The target was a protein from Myxococcota containing a DjlA co-chaperone N-terminal domain, and the sequence used may represent only that part of it. The binding site combined a loop with neighbouring helices, presenting hydrophobic side chains among many acidic ones.

Target sequence: MSLANLVPAGVKPSTEQSDVLLELAYLATAVDGRLDDEELAAFKLLVGRLHGKAPSDSAVDALLDRFAGNVEHAEISERVQKLAPALPEGLRPLAFKLAVGLGVADLDASEEESDLQVVLAEALGLDEDRVDELTAEVFASLDAGEES

The starting design, a helical minibinder of 93 residues, faced this site with its third and fourth helices.

Starting sequence: SKKTKFSKEEIEKMIEELEKILKRLENNDDIDDLVDEIEDALKEIIKALIDKRVKNIIRWLYKLFERAADTKNRRMLIIIVRVVIKILKKLLQ

Structure prediction before any mutation:
Amino acid sequence: MSLANLVPAGVKPSTEQSDVLLELAYLATAVDGRLDDEELAAFKLLVGRLHGKAPSDSAVDALLDRFAGNVEHAEISERVQKLAPALPEGLRPLAFKLAVGLGVADLDASEEESDLQVVLAEALGLDEDRVDELTAEVFASLDAGEES
Amino acid sequence: SKKTKFSKEEIEKMIEELEKILKRLENNDDIDDLVDEIEDALKEIIKALIDKRVKNIIRWLYKLFERAADTKNRRMLIIIVRVVIKILKKLLQ
């Protein structure tokens, strides 16, 4: 639920751009090509927000099957480096926030996930100050969603 | 099994200390004094954590903390402290 707040109301990527955003978030987070149940639920909401309508389960499965089929585990960094420059500069901050947000939703992260976030930031052309600001926005979103 | 060398009482004390720091941050107290206290707390937490996944998140937050301290970014310091408190509360469960 808190990840939905990361997509600004006025941002409407094309279907192709939305799928790049989703694949980058998947690649930065999916260990062994899988999302856990919490990550999958967050991913479904994100697909709905970016596509403008709630997806069917079969549509989500098809997206994930396609993303998993695009790359072997050992090639994830290379795939990220290919995909990230395809995004226009205006969407690159959003791509980073979605990937970080999906990966830290349960307040832990593997070392591999943390390393991929560094690769992603570099591939998106984000400097350290921008990365810090965007990361803080993601953590702030998680804090706001924890309202009692 | 064991995620931290801290006892539950030590985690609760750390949470209490960080909540006091948070209130001082929100009260516009001088950042220089608070930075030293936050740094000491984060280093102690990192040293005590056993679980690598939780330790990785705290190390990421420490890196953000260093930049926020260097630029005196109060908003970012508040966010960092709040998230650290959430992580510590999760460890109590």

All structures and outcomes described here were computed, and none was checked by experiment. Each variant was made from the parent sequence, meaning the best design up to that point, and compared with it. All substitutions were in the binder.

## Variant 1: Leu64Gln and Val83Ala

Leu64 lay against target Asp132, Thr135 and Phe139, and Val83 also touched Phe139. With Leu64Gln and Val83Ala, the binder was predicted to hold the target far less firmly. No reliable binding mode emerged. A polar amide and a shorter side chain probably left the target's aromatic ring poorly covered.

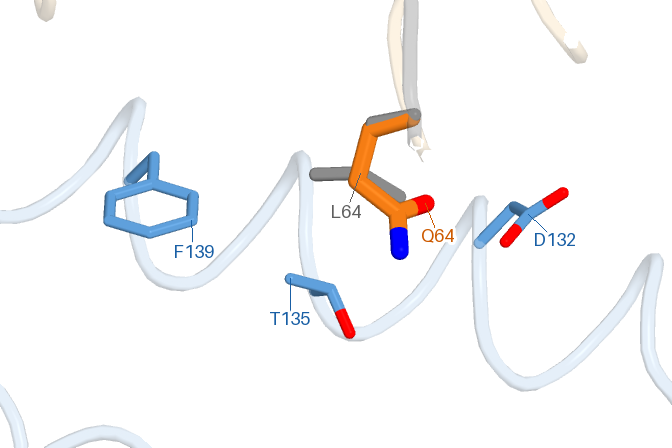
Leu64Gln overlaid on the parent's pose near target Asp132, Thr135 and Phe139, with the old side chain gray, the new one orange and target residues blue. These views use one predicted model apiece and draw its polar contacts as dashes; the discussion ignores those that don't recur across predictions.

## Variant 2: Ile57Tyr and Met76Leu

Ile57 contacted target Val104, Asp108 and Ala109, while Met76 met Asp132 and Ala136. When Ile57Tyr and Met76Leu were tried, modelled binding dropped sharply, and the complex became uncertain. Tyrosine may have been too bulky beside the target loop, although Met76Leu could also have contributed.

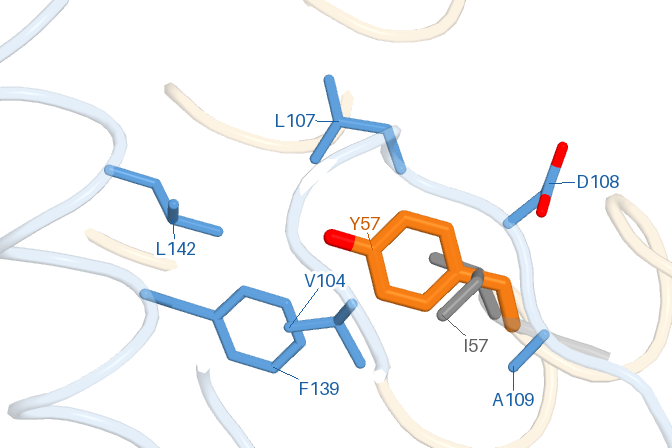
Ile57Tyr overlaid on the parent's pose, with target Val104, Leu107, Asp108 and Phe139.

## Variant 3: Leu61Ile and Lys86His

Leu61 rested on target Phe139. Lys86 touched Glu146 and bound Asp143 through a salt bridge and a backbone hydrogen bond. For this variant, predicted affinity fell, and no dependable pose was found. Histidine, short and mostly uncharged, would replace lysine poorly, while isoleucine's branching may have altered the fit against Phe139.

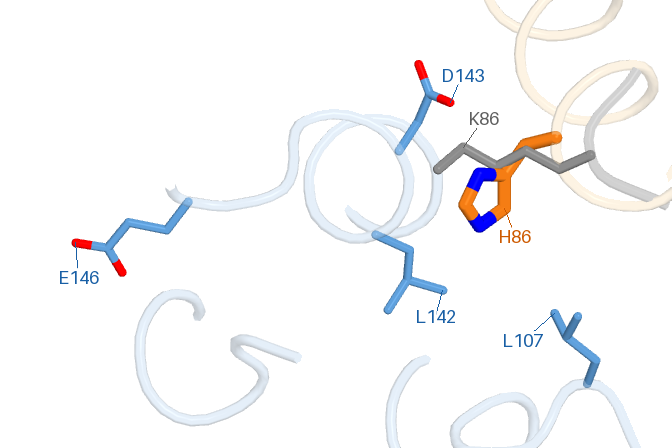
Lys86His with target Leu107, Leu142, Asp143 and Glu146.

## Variant 4: Leu61Tyr and Val83Leu

Both original residues touched target Phe139. With Leu61Tyr and Val83Leu, the binder's computed hold on the target was much weaker. It could not be placed with confidence, perhaps because two larger side chains crowded the same ring.

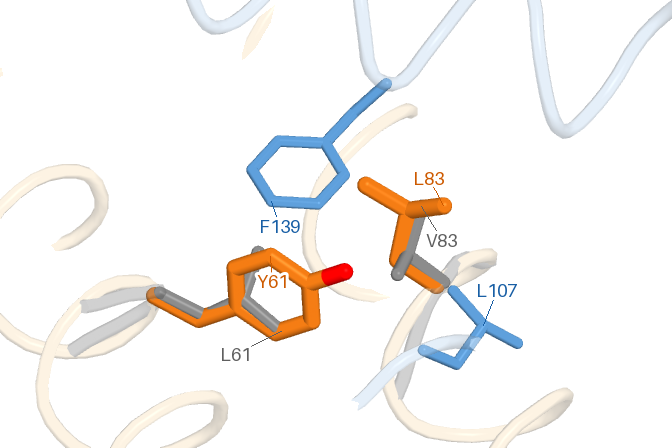
Val83Leu and Leu61Tyr overlaid on the parent's pose, with target Leu107 and Phe139.

## Variant 5: Arg53Ala and Arg67Asn

Arg53 lay along the target loop, forming salt bridges to Asp108 and Glu113 and a backbone hydrogen bond to Ala109. Arg67 paired with target Glu128, Asp129 and Asp132. Replacing them with alanine and asparagine greatly reduced predicted binding and left the pose unresolved. Losing positive charges opposite such acidic patches was a likely cause.

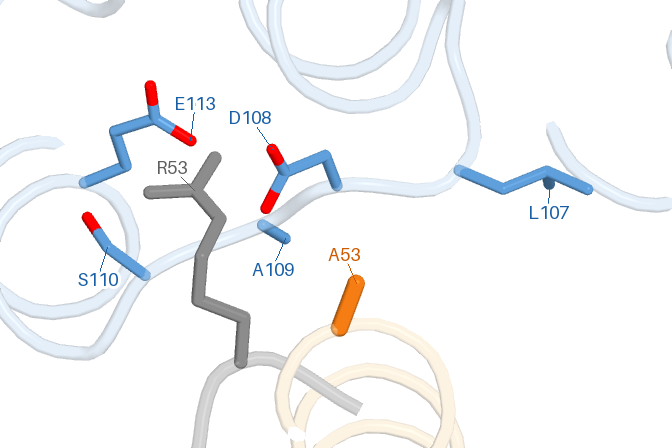
Arg53Ala with target Asp108, Ala109, Ser110 and Glu113.

## Variant 6: Ile57Val and Leu64Gly

Ile57 sat beside target Val104 and the loop, and Leu64 against the helix bearing Phe139. Expected affinity for this variant fell below the parent's, with no trustworthy complex. Valine removed only a methyl group, whereas glycine removed a whole side chain and tends to destabilize helices, making it the likelier cause.

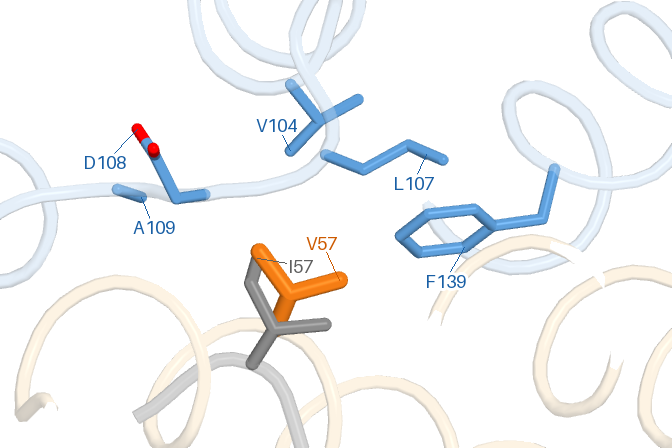
Ile57Val with target Val104, Leu107, Asp108, Ala109 and Phe139.

## Variant 7: Lys86Arg and Lys90Leu

Lys86 paired with target Asp143, and Lys90 donated a hydrogen bond to the backbone of target Asp106. With Lys86Arg and Lys90Leu, the binder was predicted to grip far less firmly, and its position was uncertain. Arginine preserved the charge, but leucine's side chain could not make a hydrogen bond, which suggested position 90 as the problem.

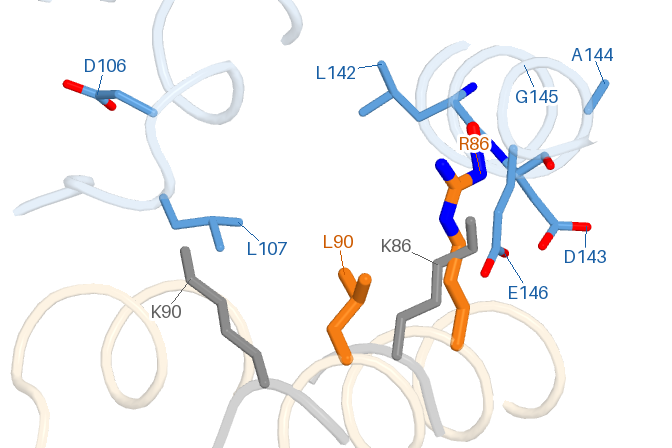
Lys86Arg and Lys90Leu with target Asp106, Leu107, Asp143 and Glu146.

## Variant 8: Arg75Glu and Ile79Val

Arg75 made no persistent contact with the target, while Ile79 touched Phe139 and Ala140. When Arg75Glu and Ile79Val were tried, modelled binding rose, and this variant became the parent sequence. Glu75 stayed out of contact and Val79 kept the same partners. Elsewhere, binder Lys63 gained salt bridges to target Glu128 and Asp132. These may have helped, but the contacts did not show how either substitution brought them about.

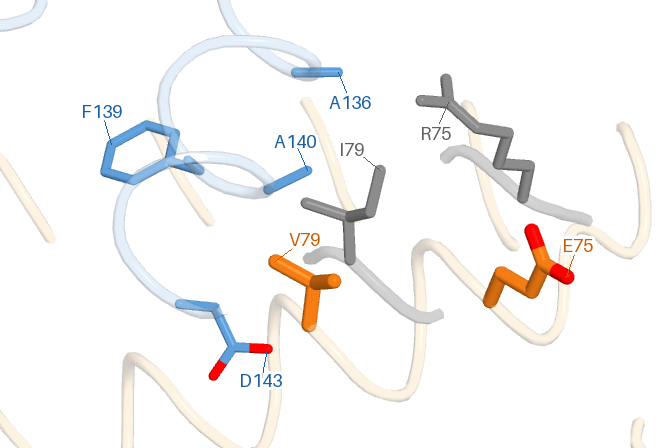
Ile79Val and Arg75Glu with target Ala136, Phe139, Ala140 and Asp143.

## Variant 9: Met76Phe and Lys86Arg

In the new parent, Met76 touched target Ala136, and Lys86 formed salt bridges to Asp143 and Glu146. Predicted affinity rose for this variant, and both substitutions were carried forward. Phe76 remained on Ala136. Arg86 gave up Asp143 but kept Glu146, reached target Leu107 and hydrogen-bonded to the backbone of Leu142. Binder Arg67 also gained a salt bridge to target Glu133. Arginine's longer reach may have helped, though its effect was not separated from that of Phe76.

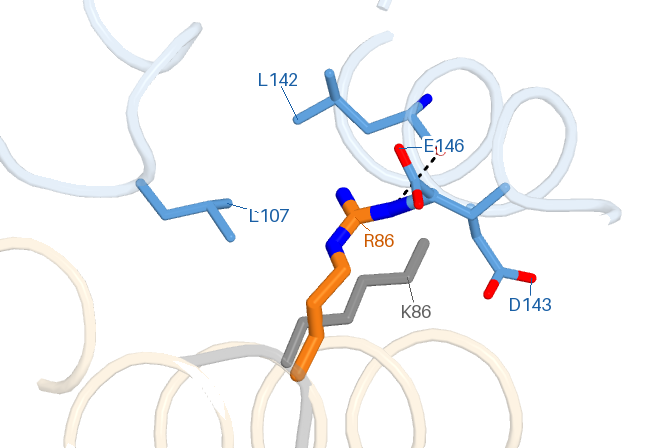
Lys86Arg with target Leu107, Leu142, Asp143 and Glu146.

## Variant 10: Arg53Lys and Arg82Lys

Arg53 formed salt bridges to target Asp108 and Glu113, and Arg82 to Asp143. With both changed to lysine, the binder's predicted hold was less firm. Lys82 retained its partner. Lys53 stayed on the loop but lost its salt bridges, and binder Arg67 lost bonds to target Glu133 and the Asp129 backbone. Position 53 appeared to need arginine's length and broad guanidinium group as well as its charge.

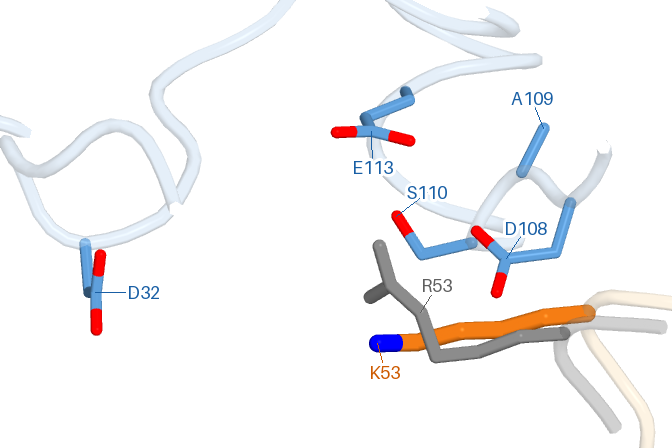
Arg53Lys with target Asp108, Ala109, Ser110 and Glu113.

## Variant 11: Val54Tyr and Ile57Val

Val54 only grazed target Asp108, while Ile57 contacted Val104, Leu107 and Asp108. With these substitutions, computed binding rose, giving a new parent. Tyr54 lay against Leu107 and Asp108, and Val57 exchanged Val104 for Phe139. Binder Lys90 gained contact with Leu107, although it and Arg67 lost hydrogen bonds to the target backbone. Fuller coverage of Leu107 plausibly explained the gain. The result also supported glycine as the main difficulty in variant 6.

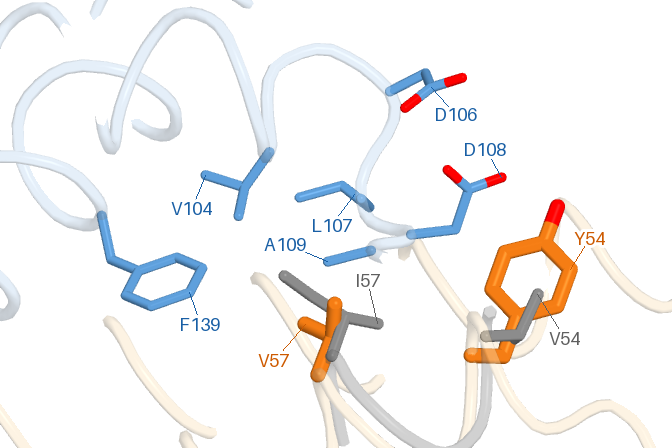
Ile57Val and Val54Tyr with target Val104, Leu107, Asp108 and Phe139.

## Variant 12: Val83Tyr and Lys90Leu

Val83 now touched target Leu107 and Phe139, and Lys90 touched Leu107. For this variant, predicted affinity fell steeply, and no convincing pose remained. Tyrosine was probably too large for valine's space. Lys90Leu had also accompanied the large loss in variant 7, so either could have been responsible.

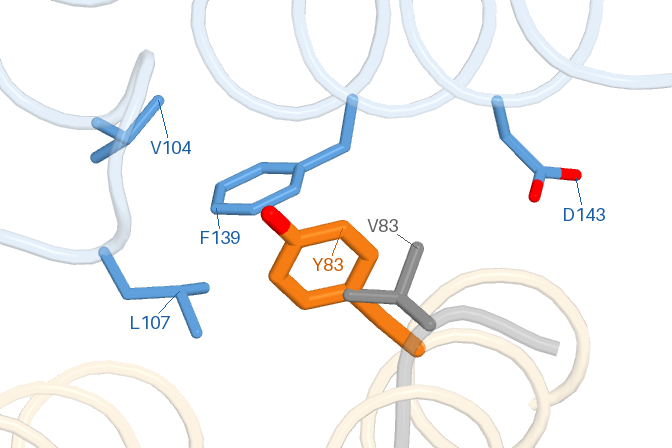
Val83Tyr with target Val104, Leu107, Phe139 and Asp143.

## Variant 13: Leu61Asp and Leu64Phe

Both leucines contacted target Phe139, and Leu64 also met Asp132 and Thr135. With Leu61Asp and Leu64Phe, the binder was expected to hold far less firmly, and the arrangement was indeterminate. Aspartate would bury a negative charge against an aromatic ring on an already acidic target, and phenylalanine may have fitted poorly at position 64.

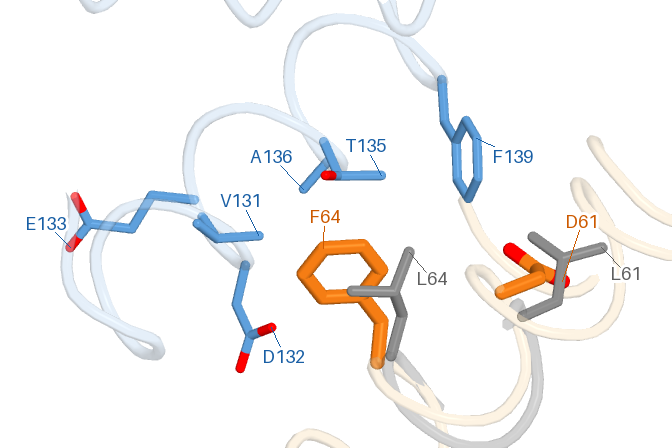
Leu64Phe and Leu61Asp with target Asp132, Thr135, Ala136 and Phe139.

## Variant 14: Ile11Val and Trp60Met

Ile11, in the first helix, had no lasting target contact. Trp60 lay against target Val104 and Gln117. When Ile11Val and Trp60Met were tried, modelled binding rose greatly, and both entered the parent sequence. Val11 remained out of contact, while Met60 touched Val104 and Phe139. Binder Asn56 gained hydrogen bonds to target Ser114 and the Ser110 backbone, and Val57 reached Ala109. The slimmer, flexible methionine probably let the third helix settle closer, though an indirect effect of Val11 was not excluded.

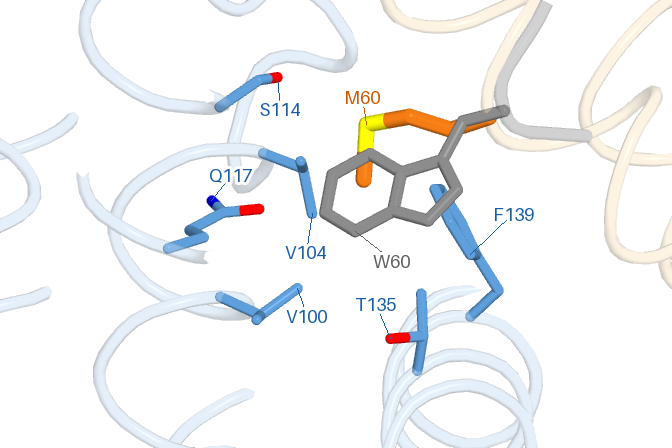
Trp60Met with target Val100, Val104, Ser114, Gln117 and Phe139.

## Variant 15: Leu61Lys and Arg82Met

Leu61 contacted target Phe139, and Arg82 formed a salt bridge to Asp143. Predicted affinity for this variant fell far below the parent's, without a credible pose. The pair likely put a charge into the hydrophobic centre while removing a useful one from the rim.

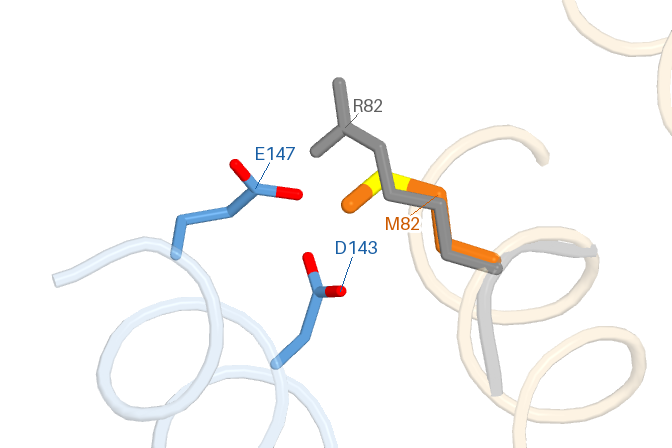
Arg82Met overlaid on the parent's pose, with target Asp143 and Glu147.

## What the target wanted from a binder

Variant 14 was the best design, with a confidently modelled interface and far stronger predicted binding than the start. It carried Ile11Val, Val54Tyr, Ile57Val, Trp60Met, Arg75Glu, Met76Phe, Ile79Val and Lys86Arg.

Final sequence: SKKTKFSKEEVEKMIEELEKILKRLENNDDIDDLVDEIEDALKEIIKALIDKRYKNVIRMLYKLFERAADTKNREFLIVIVRVVIRILKKLLQ

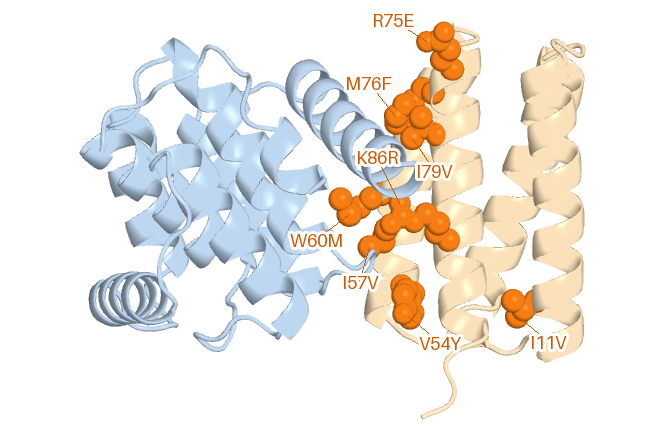
The final complex, with the target pale blue, the binder pale orange and side chains that differ from the start as orange spheres.

Because substitutions came in pairs, individual preferences remained inferences. The predictions favored modest hydrophobic side chains around target Phe139, supplied by binder Val57, Met60, Leu61, Leu64, Val79 and Val83. Aromatic rings suited the margins, with binder Tyr54 joining Ile87 on target Leu107, and Phe76 over target Ala136.

Around this centre, they favored long, positively charged binder residues: Arg53 opposite target Asp108, Lys63 and Arg67 opposite Glu128, Asp129 and Asp132, Arg82 and Arg86 near Asp143 and Glu146, and Lys90 beside Asp106. Binder Asn56 added hydrogen bonds along the target loop and to Ser114.

The predictions argued against aromatic bulk at binder positions 57, 61, 64 and 83, polar or charged groups at 61 and 64, and removing positive charges from the rim. Every variant that altered Leu61, Leu64 or Val83 was predicted to bind less well than its parent.